# Mutating a minibinder against a bdelloid MRH domain

The surface covered by this 68-residue minibinder combined an exposed β-strand with neighboring loops and a short helical segment. It belonged to an MRH domain-containing protein from Bdelloidea, and the sequence used may represent one domain of that protein.

Target: MGIPAFRHIRNGEFYYSYNPCYPFSEESACINVAICQIYKDESASFILGYNSQVTWSISADGKVTLIYSTDDRQTIVNLVCSQELDQLIINGEYEHKHYNLTLSSKCACWNQC

Starting binder: MKEITITLKSNPPFNLNYILSALQDVLEELDFDEFEDEEEAAEYIQDLLYDKFGKKGGDVLKIEIELK

Structure prediction before any mutation:
Amino acid sequence: MGIPAFRHIRNGEFYYSYNPCYPFSEESACINVAICQIYKDESASFILGYNSQVTWSISADGKVTLIYSTDDRQTIVNLVCSQELDQLIINGEYEHKHYNLTLSSKCACWNQC
Amino acid sequence: MKEITITLKSNPPFNLNYILSALQDVLEELDFDEFEDEEEAAEYIQDLLYDKFGKKGGDVLKIEIELK
Repeated sequence: MGIPAFRHIRNGEFYYSYNPCYPFSEESACINVAICQIYKDESASFILGYNSQVTWSISADGKVTLIYSTDDRQTIVNLVCSQELDQLIINGEYEHKHYNLTLSSKCACWNQC
Repeated sequence: MKEITITLKSNPPFNLNYILSALQDVLEELDFDEFEDEEEAAEYIQDLLYDKFGKKGGDVLKIEIELK
């Protein structure tokens, strides 16, 4: 497994949940998803990405970015190699229905997991 | 190293660690000077990844590679 699931990481009026390794479900709209956005009051939820279709972008200097797409949303996950505790950072909705996250983990390093 | 974009579709989905390990194996063996152009290199990388993910891709496996 390597990287843990992240649940209900708060940013503004939303909670975000992400499992990079296994699909998960939250009982509203998010069924077997990789990334879910939930209103703080839980009145609605939105799918931000699926594990079954992902684009990997590897830059010339070796930085890895994951791009998740749905019919109407796109989420970028920046992978950061770190030996510290695993962390999900919600950078925010930088454009309407476009999200930026950072996953910091030892398992985001080329040499490990 | 060139910029590499890899679109991966699979059912069941692969986990992140497995993909990173497979990519590391493939990228470590590449010498871009051995290819005439980026399309040839992309086809080679695609073939290696299909070989590596083959049976574990389940019912659906689709890999598309772009180099820049």

All structures and effects were computed, not determined by experiment. At the start, the binder's first strand paired with the target from Ser52 to Ile58, the following loop lay by target Cys21 and Asn51, and the first helix covered target Trp56 and Trp110. Each variant carried mutations in the binder and was compared with the baseline, the best design up to that point.

## Pro13→Gly/Leu20→Val

Loop residue Pro13 rested against target Asn51 and Ser52, and helix residue Leu20 against target Trp56, Ala108 and Trp110. Placed in the baseline, these mutations left predicted binding about where it was, and were not kept.

The pose shifted: Gly13 made a backbone hydrogen bond with target Cys21, and Val20 met target Val64 and Ala108. New contacts may have offset the loss of strand bonds to target Val54 and Ile58.

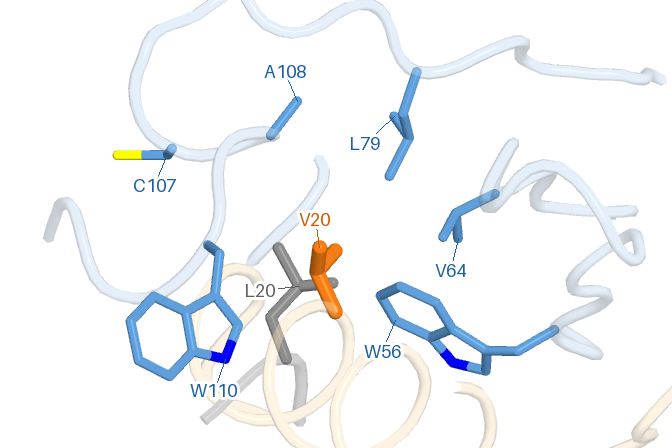
Leu20→Val, with the old side chain gray, the new one orange, and target residues including Trp56, Val64 and Ala108 blue. Throughout, dashed lines are the polar contacts of just the one model drawn; only those that persist from model to model count as bonds in the text.

## Pro12→Ala/Gln24→Ile

Pro12, in the loop, had no steady partner, while Gln24, in the helix, touched target Trp110 and Asn111. The direction of predicted binding was sharply downward.

The variant could not be placed reliably on the target. Losing the glutamine's contacts was a plausible cause, although neither mutation was tested alone.

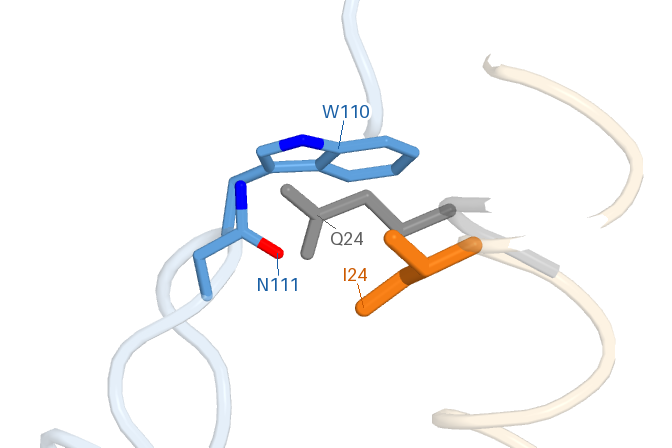
Gln24→Ile beside target Trp110 and Asn111.

## Ile6→Met/Gln24→Ile

Strand residue Ile6 shared a backbone hydrogen bond with target Trp56, and Gln24 lay against target Trp110 and Asn111. This variant's modelled grip was far looser than before.

No dependable pose emerged. Methionine retains the backbone's bonding groups, but it may have supported the strand less well than β-branched isoleucine.

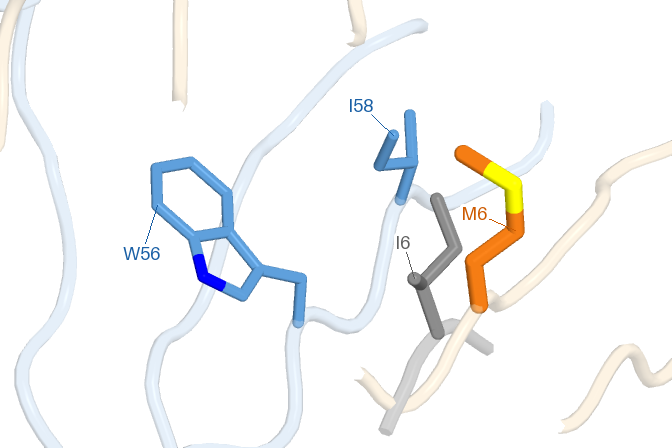
Ile6→Met near target Trp56 and Ile58, with the variant laid onto the baseline's pose.

## Ile4→Leu/Leu20→Asp

Ile4 paired with the backbone of target Ile58, and Leu20 sat among target Trp56, Ala108 and Trp110. I read this pair as a large loss for predicted binding.

The binding arrangement became uncertain. Burying a charged aspartate among nonpolar groups would probably be costly, though the strand mutation may also have contributed.

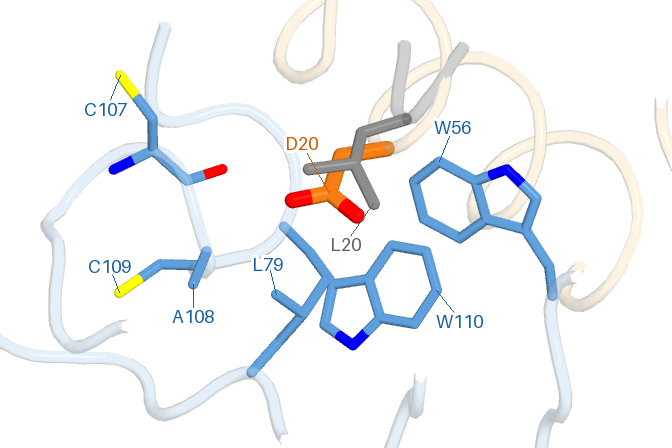
Leu20→Asp among target Trp56, Ala108 and Trp110.

## Asn15→Gln/Asn17→Arg

Loop residue Asn15 touched target Cys21, while helix residue Asn17 hydrogen-bonded to the backbone of target Met1 and touched target Cys113. Together the mutations shifted predicted binding unfavorably.

New contacts could not be assigned with confidence. The longer, more flexible side chains may have fitted poorly where compact asparagines had sat.

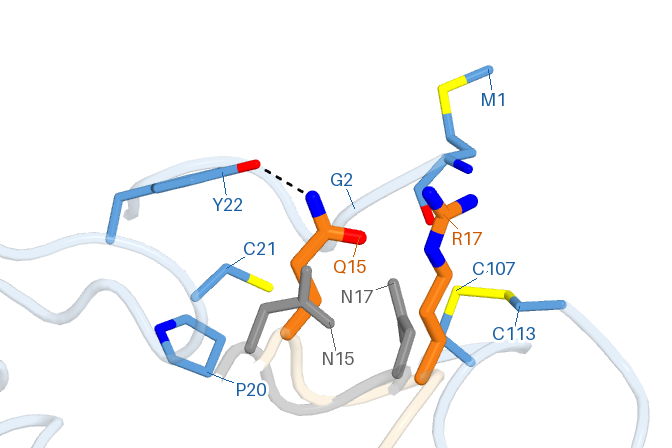
Asn15→Gln/Asn17→Arg near target Met1, Cys21 and Cys113.

## Met1→Ala/Ser10→Asn

The binder's Met1 only grazed target Ala60, whereas Ser10 paired with the backbone of target Ser52. Predicted binding moved steeply downward.

The model found no convincing placement. Asparagine, generally a poor strand former, may have disturbed the end of the pairing.

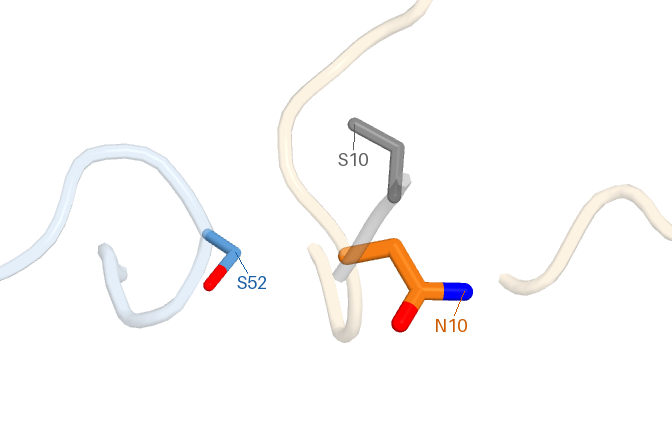
Ser10→Asn beside target Ser52.

## Ile6→Met/Leu8→Asn

Ile6 and Leu8 made backbone hydrogen bonds with target Trp56 and Val54, respectively. The variant's predicted hold was much looser than the baseline's.

Its position on the target was unresolved. Changing two residues on the same face of the strand, one to a polar amide, may have destabilized it.

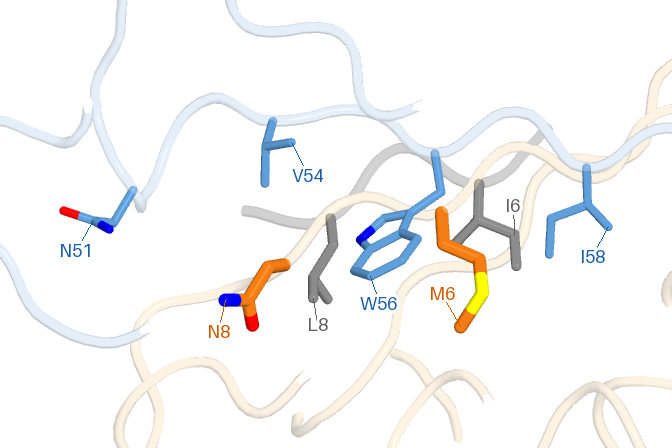
Ile6→Met/Leu8→Asn opposite target Val54, Trp56 and Ile58.

## Thr5→Phe/Asn15→Pro

Strand residue Thr5 only brushed target Thr55, Trp56 and Ser57, and Asn15 leaned on target Cys21. I count this pair as a large gain for predicted binding, and it became the new baseline.

Phe5 lay across target Thr55 and Ser57, while Pro15 contacted target Tyr22 as well as Cys21. Binder Met1 settled against target Ala60, and binder Pro13 left target Ser52. The aromatic ring probably covered more of the target strand, and proline may have stiffened the loop, but their contributions could not be separated.

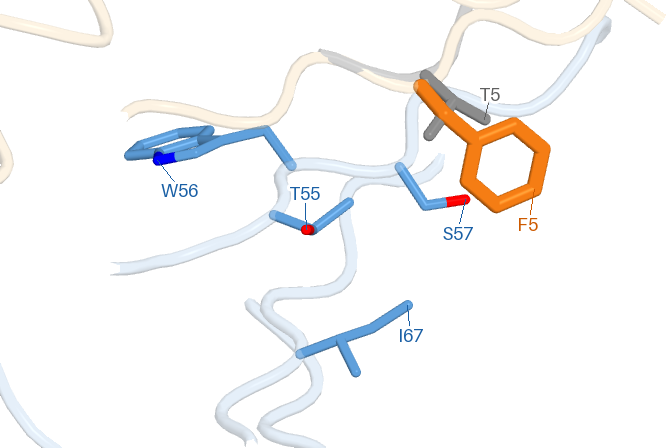
Thr5→Phe near target Thr55, Ser57 and Ile67.

## Ser10→Gln/Ile19→Val

Ser10 bonded to the backbone of target Ser52, and helix residue Ile19 touched target Trp56. In the new baseline, these mutations shifted computed binding very unfavorably.

Val19 still reached target Trp56, but Gln10 lost the hydrogen bond and scarcely met target Ser52. As with asparagine at this position, the end of the strand pairing may have frayed.

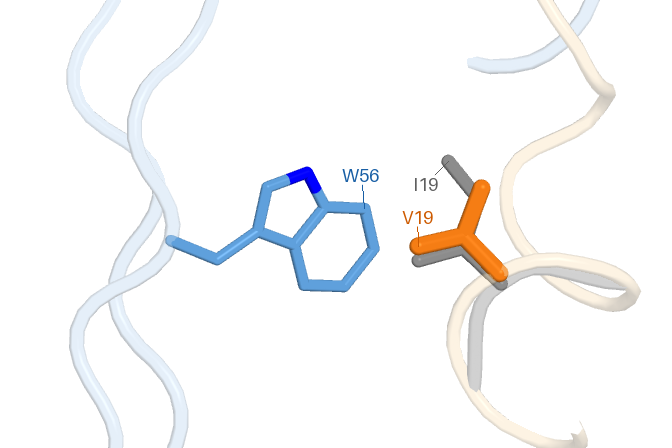
Ile19→Val beside target Trp56.

## Glu3→Thr/Leu16→Met

Strand residue Glu3 hydrogen-bonded to target Ser57 and touched target Ser59, while helix residue Leu16 contacted target Pro20 and Trp56. The direction of predicted binding was upward, and both mutations joined the baseline.

Thr3 kept only the contact with target Ser59. Met16 retained leucine's partners, added a backbone hydrogen bond with target Pro20, and reached target Leu66, Leu79, Leu103 and Cys107. Binder Ile6 also gained packing against target Trp56. Flexible methionine probably filled this hydrophobic pocket better, although threonine may have helped by favoring the strand.

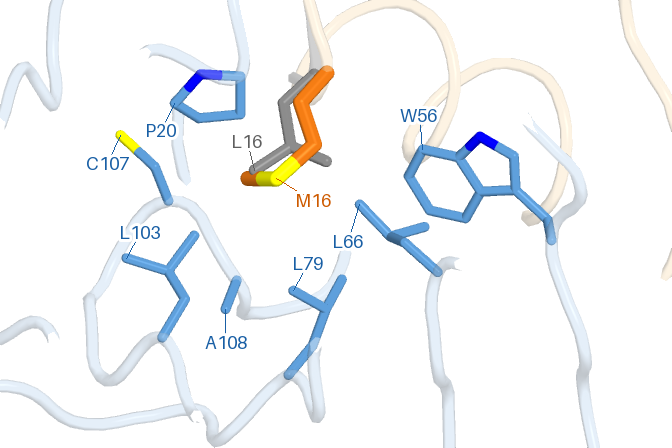
Leu16→Met among target Pro20, Trp56, Leu66, Leu79 and Leu103.

## Pro15→Ile/Leu20→Tyr

Pro15 contacted target Cys21 and Tyr22, and Leu20 nestled against target Trp56, Ala108 and Trp110. The variant's modelled grip was far weaker than before.

No trustworthy pose remained. Tyrosine may have been too bulky for the site, and removing proline may have relaxed the loop.

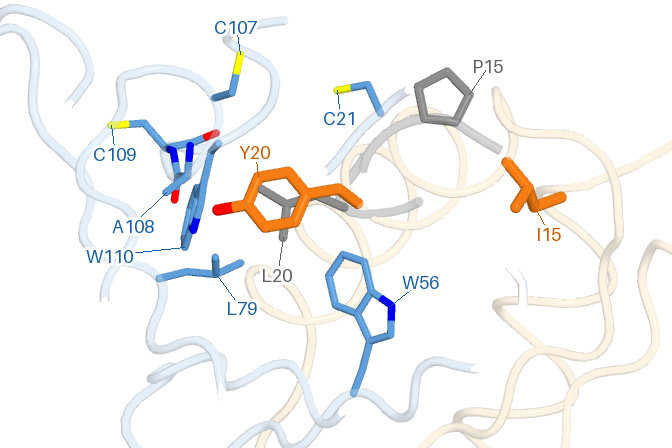
Pro15→Ile/Leu20→Tyr near target Cys21, Trp56 and Trp110.

## Pro12→Ala/Asn17→His

Pro12 lacked a stable target contact, while Asn17 now hydrogen-bonded to the backbone of target Cys113. As I see it, this pair was a loss for predicted binding.

Ala12 also had no steady partner. His17 touched target Cys113 without the hydrogen bond, and binder Ile6 lost its packing against target Trp56. The missing bond or a more mobile loop could explain the decline.

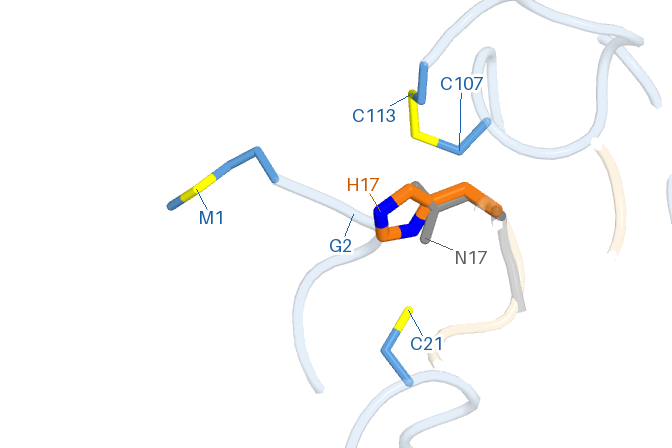
Asn17→His near target Met1, Cys107 and Cys113.

## Ile6→Met/Asp25→Glu

Ile6 both bonded to and packed against target Trp56, whereas helix residue Asp25 made no lasting target contact. These mutations shifted predicted binding strongly for the worse.

Met6 kept both interactions and Glu25 gained none, so local contacts did not explain the result. Farther away, binder Ser10, Pro13 and Pro15 lost interactions with target Ser52, Pro23 and Tyr22, respectively, suggesting that the loop had been displaced.

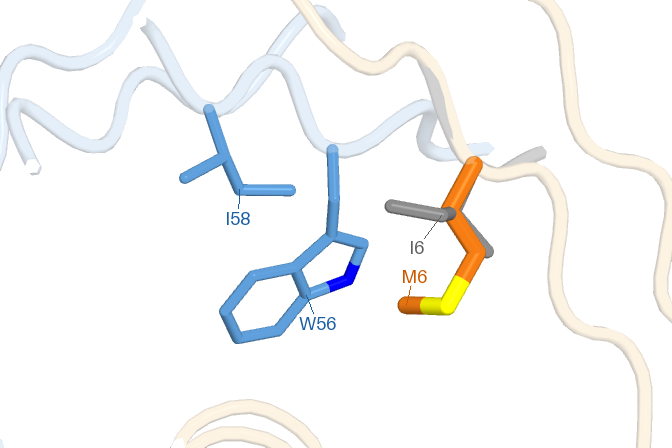
Ile6→Met beside target Trp56 and Ile58.

## Ser21→Asp/Gln24→Ile

Helix residue Ser21 had no regular partner. Gln24 lay against target Trp110 and Asn111, hydrogen-bonding to the latter's backbone and side chain. Expected binding went sharply downward.

The variant had no reliable placement. Isoleucine cannot reproduce the amide's hydrogen bonds, a likely handicap, though the added charge could also have mattered.

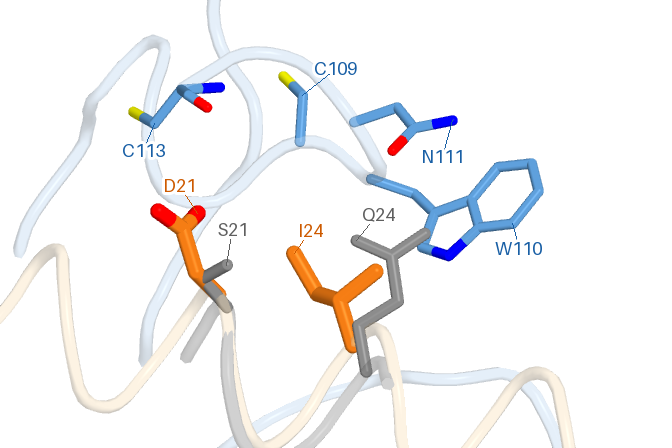
Ser21→Asp/Gln24→Ile near target Trp110, Asn111 and Cys113.

## Ile6→Met/Leu20→Val

Ile6 and Leu20 both pressed on target Trp56, with Leu20 also meeting target Ala108 and Trp110. The predicted grip was much looser than before.

The complex could not be modelled confidently. Reshaping two side chains around the same tryptophan may have spoiled their fit.

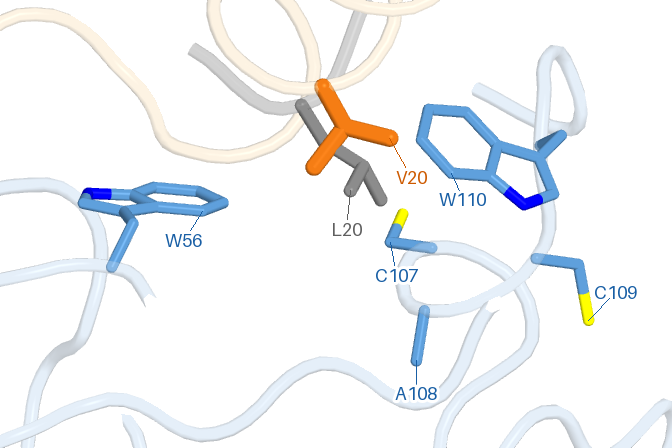
Leu20→Val near target Trp56, Ala108 and Trp110.

## Asn17→His/Leu20→Val

Asn17 bonded to the backbone of target Cys113, and Leu20 bridged target Trp56, Ala108 and Trp110. I take this pair as a large loss for computed binding.

His17 merely touched target Cys113, and Val20 reached only target Trp56. Binder Met16 lost its bond to target Pro20 and its contact with target Leu66. New contacts at the binder's N-terminus apparently could not compensate for a less well seated helix.

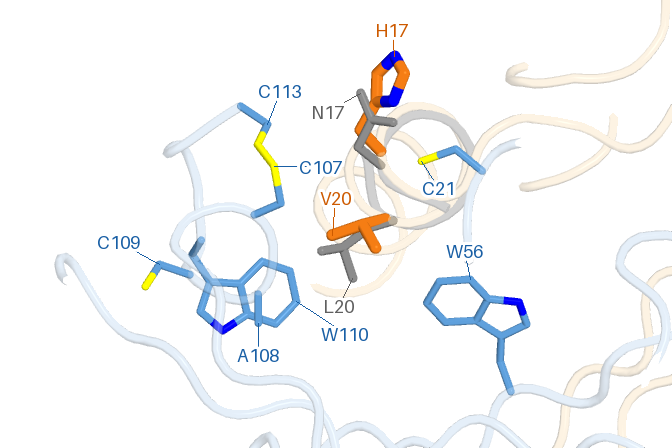
Asn17→His/Leu20→Val near target Trp56, Trp110 and Cys113.

## Leu20→Val/Gln24→Ile

Leu20 and Gln24, a helical turn apart, shared target Trp110, and Gln24 also bonded to target Asn111. Placed in the baseline, the mutations shifted predicted binding very unfavorably.

As in the earlier variants containing Ile24, no credible pose was found. The helix may have lost its purchase on the target's C-terminal loop.

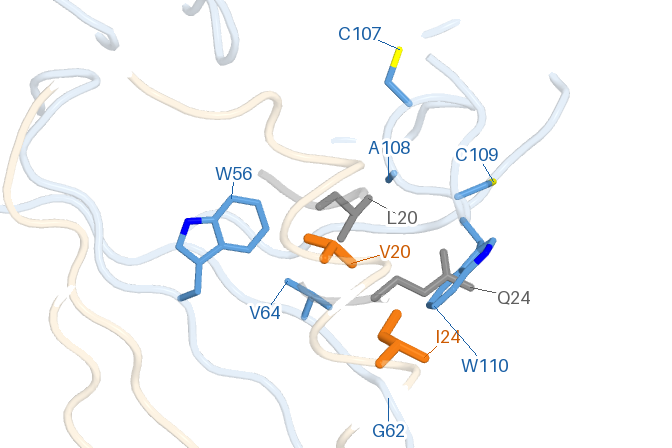
Leu20→Val/Gln24→Ile near target Trp56, Ala108 and Trp110.

## Phe14→Leu/Leu20→Val

Loop residue Phe14 skimmed target Pro20 and Cys21, while Leu20 contacted target Trp56, Ala108 and Trp110. The direction of predicted binding was downward.

Leu14 remained peripheral. Val20 kept both target tryptophans but lost target Ala108, and binder Ile6 lost its packing against target Trp56. Valine may have filled the site less fully, although its neutral result alongside Gly13 suggested that the cost depended on context.

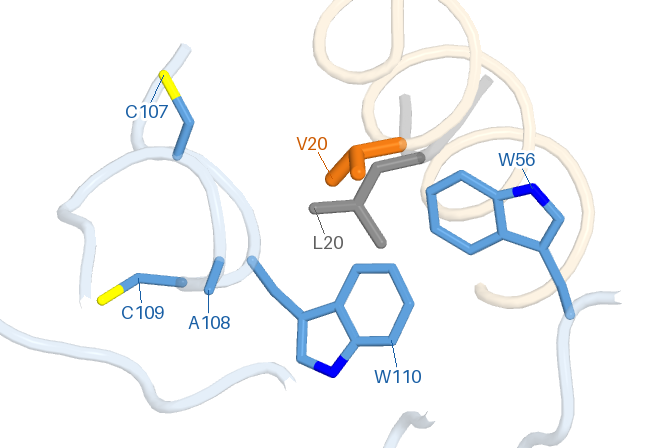
Leu20→Val beside target Trp56, Ala108 and Trp110.

## Glu3→Thr/Thr5→Phe/Asn15→Pro/Leu16→Met

The best design overall carried these four mutations. It was predicted to bind far better than the start, with a confidently modelled interface.

Final binder: MKTIFITLKSNPPFPMNYILSALQDVLEELDFDEFEDEEEAAEYIQDLLYDKFGKKGGDVLKIEIELK

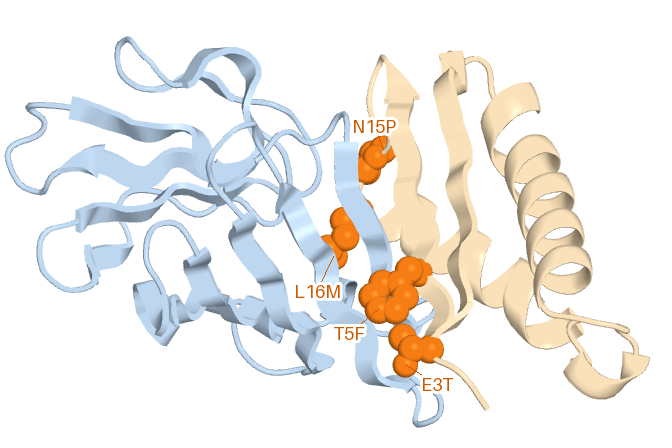
The final complex, with the target pale blue, the binder pale orange, and side chains that differ from the start as orange spheres.

## What the predictions favored

Along the target's exposed strand, the predictions favored backbone pairing through binder Ile4, Ile6, Leu8 and Ser10, with an aromatic Phe5 covering target Thr55, Ser57 and Ile67. In the binder's loop, they favored a rigid Pro15 against target Cys21 and Tyr22.

In the binder's helix, they favored a flexible, hydrophobic Met16 in the leucine-lined pocket, and aliphatic Ile19, Leu20 and Leu23 around target Trp56. The amides of binder Asn17 and Gln24 supplied hydrogen bonds to target Cys113 and Asn111.

Because mutations came in pairs, individual preferences remained inferences. The predictions argued most consistently against methionine at binder position 6 and isoleucine at 24. They also disfavored variants with amides at 8 or 10, larger residues at 17, and aspartate, tyrosine or, in most settings, valine at 20.